# Substitutions in a minibinder modelled against QueH

Target, the epoxyqueuosine reductase QueH from Desulfovibrionaceae: MTRRILLHLCCGPCAIAPLLRLTEAGWSVVGLFANDNIQPAAEWLRRRDGAAQVAQRLGIALHSDAYDPLPHMRRSLADPAGRCRPCWAERLNRSAAKARELGCDAFTSSLLYSKYQDHAAITALGEAAAASHGVAFHYADYRVHWDEGIALSRAWDIYRQPYCGCILSELDRYAKKLRRPPDVGKAQEASGGRGFAPDPTGGMIPPDPSLGKVV

Starting binder, 70 residues: MKKLSEENIDAAVDVIYYYLYYYADEKGDKFVERRFIYINEDATEVEIYVYKKNGDVDDITVKDGKVYYQ

Folding the sequences together gives this model.
Amino acid sequence: MTRRILLHLCCGPCAIAPLLRLTEAGWSVVGLFANDNIQPAAEWLRRRDGAAQVAQRLGIALHSDAYDPLPHMRRSLADPAGRCRPCWAERLNRSAAKARELGCDAFTSSLLYSKYQDHAAITALGEAAAASHGVAFHYADYRVHWDEGIALSRAWDIYRQPYCGCILSELDRYAKKLRRPPDVGKAQEASGGRGFAPDPTGGMIPPDPSLGKVV
Amino acid sequence: MKKLSEENIDAAVDVIYYYLYYYADEKGDKFVERRFIYINEDATEVEIYVYKKNGDVDDITVKDGKVYYQ
């Protein structure tokens, strides 16, 4: 009897090795792309497309949650140093909830593939999400397949991202090159060239719900 | 340790949201290349630098719940 598992995909490349291992173990896999941490929207679309390419190549269905970046932005600005644990928790809880909704026997995450993130914390948060939603968390250490995942992502020409995805991780990635941007216009500000401009947005419009649909 | 006021968080999010949705929809090919967000040591200001694909840089300061656009 084939058991069903939901795999959360944080990106295309990070999902390859987990998907191969789950298929080898006899699981029927369904994917979920749920990553409100990825900013800007163009990067989110690019990573979603990469995840869709991996899902298509390996023959699994991919669900995509609606993209709503505002809660993650607010949490990150409120606590920049502590932002990653709530980020992982949110995505793992969404994964557990979706797995329950779809009648899956378990869920897991391509976050377990990362060599650079707190693997023990991610594991603990996965177990907590499992307890909260009444669905099993399937643990495996996918970091041991790091090189295979990289090699296949290159061979398949899957977009490989340069940073974790969130606004503050982009700064962390490039801070060494840009400790502070050039002060363009600020030297001219001493001459009175800068005025107080009105808010350029004029007001906020809710995100387009269609951004979360996989085409 | 100092933390941003809710006023400044809300204003900063509004600026970032504009560049994620309104600017991205303009003409369809004016995406932001990079953005950097700096919070001063006293947590009273947010400085947002938006590097555009055309080479321009917008410099936005958020202070006292207000947005100052260069």
């Amino acid at each position: 009897m084939t058991r069903r598992i939901l795999l959360h995909l944080c990106c295309g490349p990070c999902a390859i090795a987990p998907l191969l291992r789950l298929t080898e173990a006899g699981w029927s896999v369904v994917g979920l792309f749920a990553n409100d941490n990825i900013q800007p929207a163009a990067e989110w679309l690019r990573r979603r497309d990469g995840a869709a390419q991996v899902a298509q190549r390996l023959g699994i269905a991919l669900h995509s949650d609606a993209y709503d970046p505002l809660p993650h932005m607010r949490r990150s600005l409120a606590d920049p140093a502590g932002r990653c644990r709530p980020c992982w928790a949110e995505r793992l809880n969404r994964s557990a909830a979706k797995a329950r909704e779809l009648g899956c026997d378990a869920f897991t995450s391509s976050l377990l593939y990362s060599k650079y993130q707190d693997h023990a914390a991610i594991t603990a948060l996965g177990e907590a999400a499992a307890a909260s939603h009444g669905v099993a968390f399937h643990y495996a250490d996918y970091r041991v397949h790091w090189d295979e995942g990289i090699a296949l992502s290159r061979a398949w020409d899957i977009y490989r991202q340069p940073y974790c995805g969130c606004i503050l991780s982009e700064l962390d990635r490039y801070a060494k090159k840009l400790r502070r941007p050039p002060d363009v216009g600020k030297a001219q500000e001493a001459s009175g060239g800068r005025g107080f401009a009105p808010d350029p947005t004029g007001g906020m419009i809710p995100p387009d719900p269609s951004l979360g649909k996989v085409v | 340790m100092k933390k941003l006021s809710e006023e400044n968080i809300d204003a900063a999010v509004d600026v970032i949201y504009y560049y994620l949705y309104y600017y991205a929809d303009e003409k369809g090919d004016k995406f932001v290349e990079r953005r950097f967000i700096y919070i001063n040591e006293d947590a009273t200001e947010v400085e947002i630098y938006v590097y555009k694909k055309n080479g321009d840089v917008d410099d936005i300061t958020v202070k006292d719940g207000k947005v100052y656009y260069q």

In the starting model, the binder's helix lay against target M73, R74, L77 and A78 and reached toward the Q39–P40 loop. Its first strand covered target I167, E170, L171 and Y174, while its fourth strand approached the proline- and glycine-rich tail. All structures and outcomes described here were predicted, and none was measured.

## The helix and first strand

I9→N/I16→V/Y69→H was strongly disfavored by the calculation relative to the starting design. Binder I9 had rested against target R74, L77 and A78, I16 against M73 and I167, and Y69, on the fourth strand, against P200. The mutant could not be placed reliably on the target. Removing hydrophobic bulk from the helix was a plausible cause, although no substitution was tested alone.

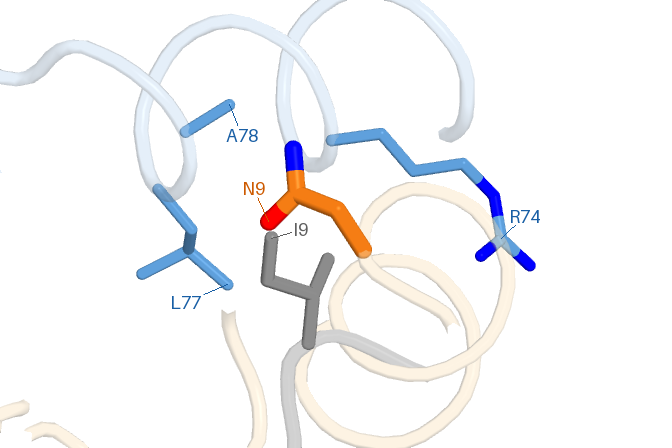
I9→N, laid onto the earlier pose near target R74, L77 and A78, with the old side chain gray, the new one orange and target residues blue. In every panel, a dashed line is a polar contact in that particular model; the discussion ignores those that don't recur across predictions.

R34→V underperformed the starting design in silico. The first-strand arginine had lain against target Y174, and with valine the binder's position became uncertain. A short, branched side chain probably could not replace arginine's reach or charge.

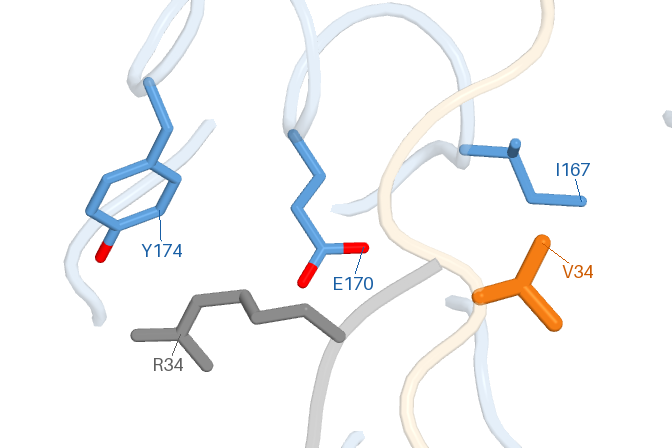
R34→V, laid onto the earlier pose near target I167, E170 and Y174.

E33→L left the computed result essentially unchanged, and the starting design was kept. Both side chains only grazed target E170, so removing the negative charge at this first-strand position apparently mattered little.

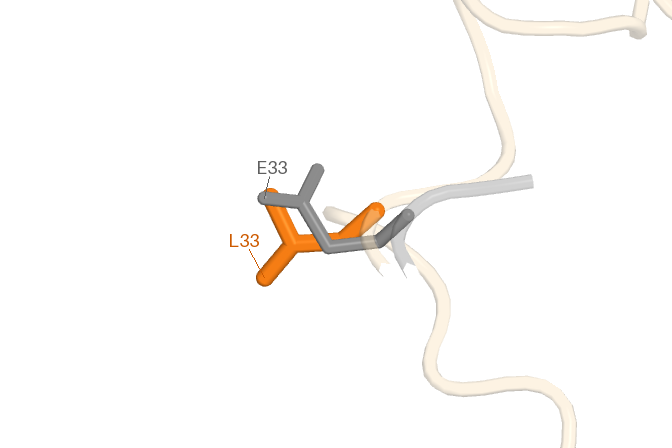
E33→L, with no target residue close enough to be drawn.

K30→L was computed to be favorable and became the running best. Neither residue at this loop position held a steady contact with the target. The binder shifted, however, bringing its L20 against target A41 and P69 and its Y68 against E189. Any benefit was presumably indirect.

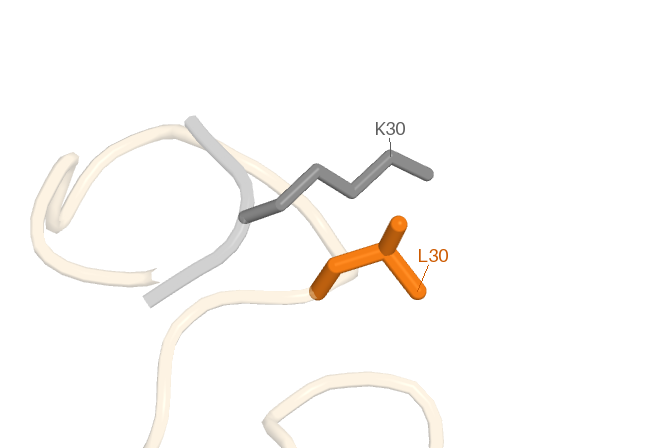
K30→L, with no target residue near enough to show.

## The helix end and surrounding positions

L20→N outperformed the running best in silico and replaced it. At the end of the binder's helix, leucine had packed against target P40, A41, Y67 and P69. Asparagine packed against P40 and M73 and hydrogen-bonded to Y67 and the backbone of A41, and the main chains of binder N20 and target A41 also formed a hydrogen bond. Elsewhere, binder I16 gained target L77 and Y17 gained M73, while Y69 lost F196. The small amide probably suited this site because it could satisfy polar groups that leucine could only cover.

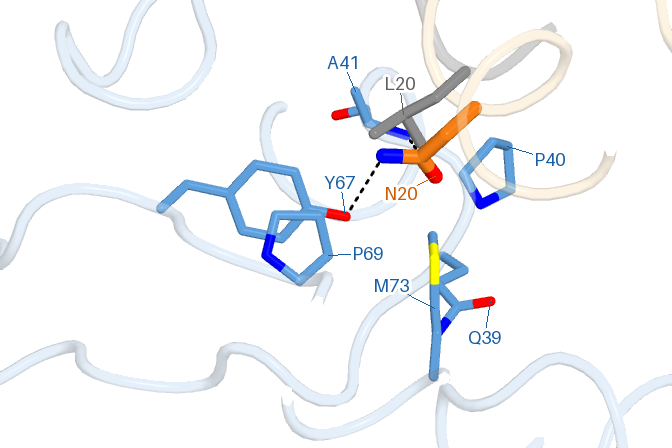
L20→N among target Q39, P40, A41, Y67, P69 and M73.

The calculation favored E26→P/I37→V, and both substitutions were carried forward. Binder loop position 26 stayed clear of the target, and the smaller V37 kept isoleucine's first-strand contacts with target I167 and L168. The pose moved, and binder Q70 met target Q188. Proline may have stiffened the loop, but the contacts did not reveal which substitution helped.

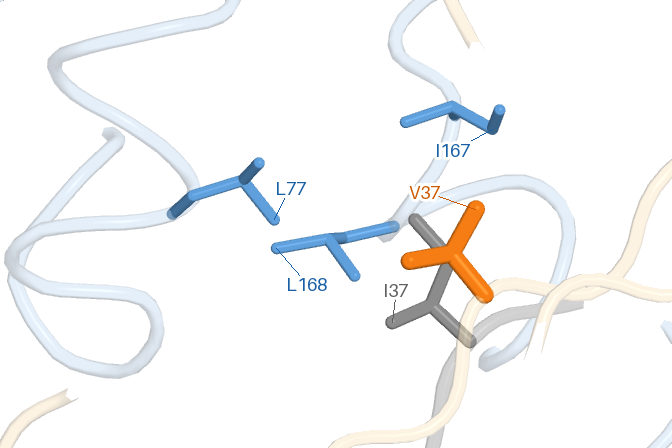
I37→V beside target L77, I167 and L168.

Y21→T/A24→Y was computed to be unfavorable against the running best. Just beyond the helix, binder Y21 had packed against target A41 and P207, whereas threonine only brushed A41. Position 24 traded a marginal contact with target A42 for equally faint ones with P206, P207 and D208. Loss of the Y21 ring, a good partner for proline, was the likelier cause, though it was not isolated.

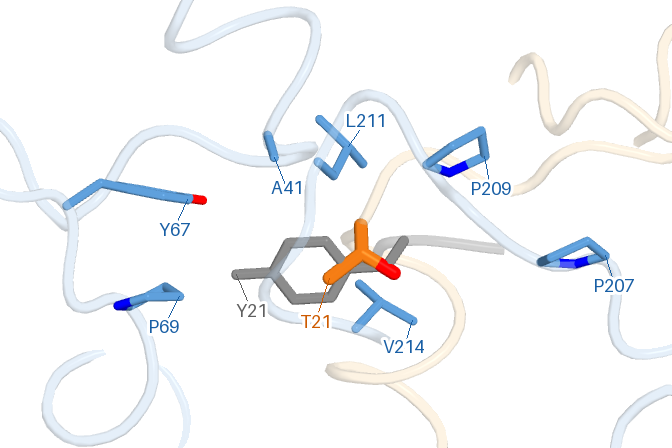
Y21→T near target A41, Y67, P69 and P207.

## The binder's C-terminus and central contacts

Q70→N performed about as well as the running best in silico and was not retained. The terminal residue exchanged packing against target Q188 for a backbone hydrogen bond with R194. As the binder shifted, its E6 gained a salt bridge to target R74 and its R35 lost one to E170. These exchanges may have offset each other.

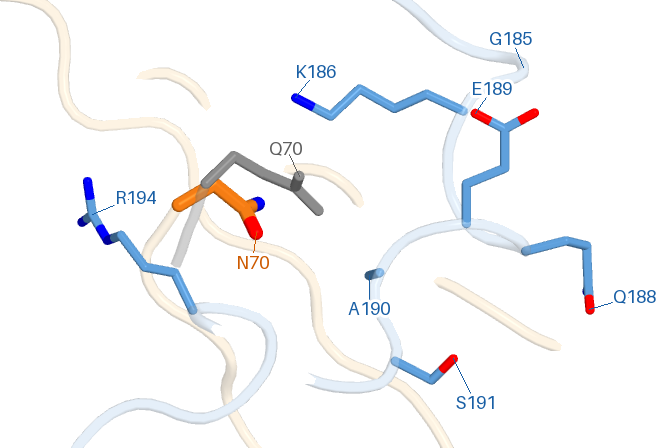
Q70→N near target Q188, E189 and R194.

N20→F/R35→F fell far below the running best in the calculation. F20 packed against target A41, Y67 and P69, much as leucine had, but lacked asparagine's hydrogen bonds. On the first strand, F35 kept target P40 and I167 while losing Q39 and the E170 salt bridge, which binder R34 took up. In the altered pose, binder V13 and Y17 lost target M73, and I16 lost L77. The bulky ring at position 20 may have displaced the helix, but R35→F could also have contributed.

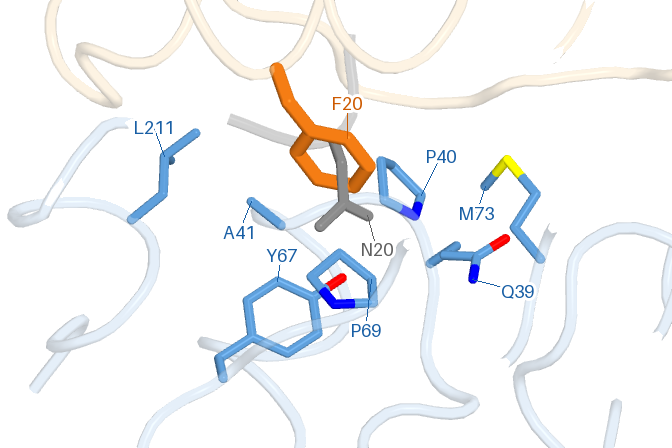
N20→F among target P40, A41, Y67, P69 and M73.

I16→L/Y21→T/G28→S also underperformed by a wide margin in silico. Binder I16 had bridged target M73, L77 and I167, but leucine reached only M73. T21 made no lasting contact in place of tyrosine's with A41 and P207, and loop position 28 remained away from the target. The binder moved, and its Y17 lost target M73. Poorer packing along the helix and at its end probably contributed, although the individual effects could not be separated.

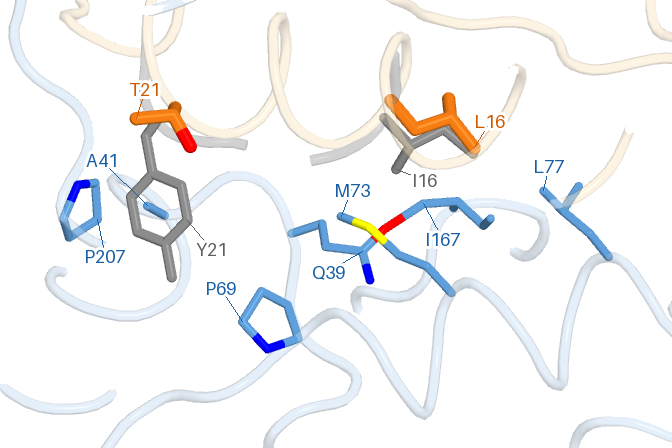
Y21→T and I16→L near target A41, M73, L77, I167 and P207.

## Loops and the face of the sheet

G65→V was computed to be strongly unfavorable relative to the running best. The glycine, in the loop before the fourth strand, had no steady target contact, yet the mutant yielded no dependable pose. Glycine permits backbone angles that valine resists, so the substitution may have strained the binder's own turn.

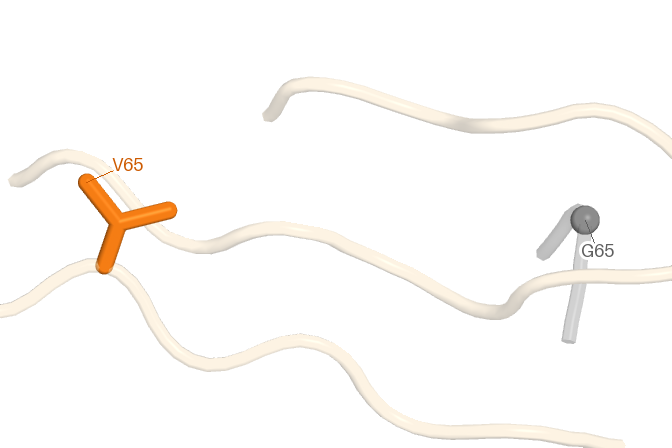
G65→V, laid onto the earlier pose, with no target residue close enough to be drawn.

The calculation was indifferent to E41→L, which was not kept. Neither side chain in this binder loop engaged the target steadily. With a shift in pose, binder R34 gained a salt bridge to target E170 and Q70 lost Q188.

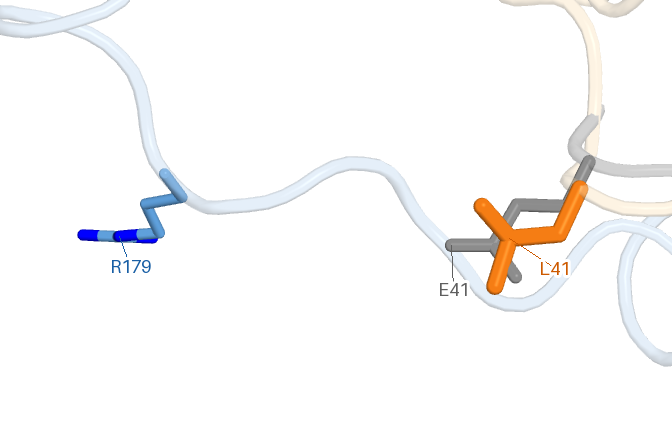
E41→L near target R179.

E41→R likewise matched the running best in silico and was set aside. Arginine also found no stable partner, although the repositioned binder formed a salt bridge from K66 to target E189 and a main-chain hydrogen bond from V67 to A190, again losing Q188. Position 41 thus appeared to accept acidic, hydrophobic and basic side chains alike.

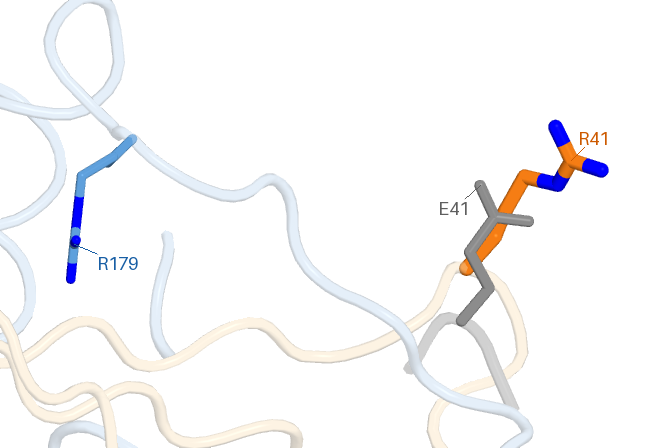
E41→R near target R179.

A24→Y/R35→W was computed to be neutral, leaving the running best in place. Y24, like alanine, only skimmed target A42. W35 preserved arginine's packing against target Q39, P40 and I167 without the E170 salt bridge, suggesting that this bridge was dispensable. The pose changed, with binder E6 pairing with target R74 and F31 meeting A42, while R34 and F36 lost Y174. The earlier cost of R34→V may therefore have involved more than the Y174 contact.

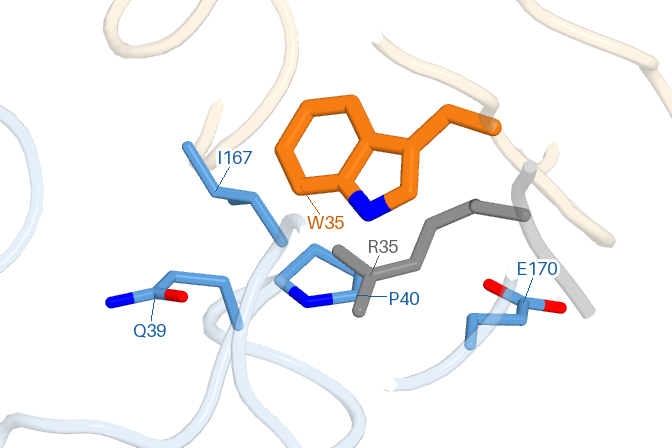
R35→W beside target Q39, P40, I167 and E170.

Y22→N/A24→Y/F36→M was favored by the calculation over the running best and was adopted. The loop contacts stayed marginal, moving from target I205 and P206 to K213 and V215 for position 22, and from A42 to G202 for position 24. On the first strand, F36 had packed against target L171, Y174 and A175. Methionine kept L171 and Y174, gave up A175 and added E170 and L178. The binder resettled, so that its R34 formed a salt bridge with target E170, Y49 packed against R180 and Y51 hydrogen-bonded to the R179 backbone, while Q70 lost Q188. Flexible methionine may have let the sheet fit more closely, but its effect was not separated from those of the loop substitutions.

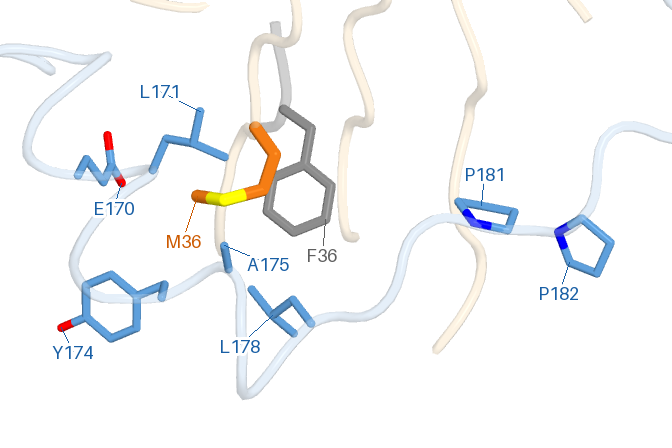
F36→M against target E170, L171, Y174, A175 and L178.

## The resulting interface

The best design overall carried L20→N/Y22→N/A24→Y/E26→P/K30→L/F36→M/I37→V. It far outperformed the starting design in silico, and its interface was predicted with confidence.

Final binder: MKKLSEENIDAAVDVIYYYNYNYYDPKGDLFVERRMVYINEDATEVEIYVYKKNGDVDDITVKDGKVYYQ

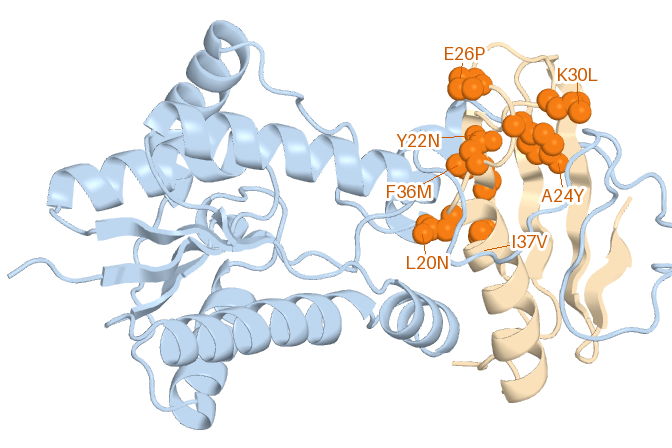
The final complex, with the target pale blue, the binder pale orange and side chains that differ from the start shown as orange spheres.

The predictions favored a hydrophobic helix face, formed by binder I9, V13, I16 and Y17, over target M73, R74, L77 and A78, with acidic E6 and D10 pairing with R74. The clearest preference at the interface was for asparagine at binder position 20, hydrogen-bonded to target A41 and Y67, with tyrosine retained at 21. Against the target helix bearing I167, E170, L171 and Y174, the favored sheet presented arginine at 34 and hydrophobic side chains at 36 and 37, methionine and valine in the best design. Binder Y38, Y49 and Y51 extended this surface toward target L178–P181.

Binder positions 33, 41 and 70 tolerated the replacements tried, and position 35 accepted tryptophan alongside A24→Y. The calculations argued against valine at 34 or in place of the loop glycine at 65. They also disfavored every mutant that altered I9, I16 or Y21 or put phenylalanine at 20, although those substitutions were tested only in combination.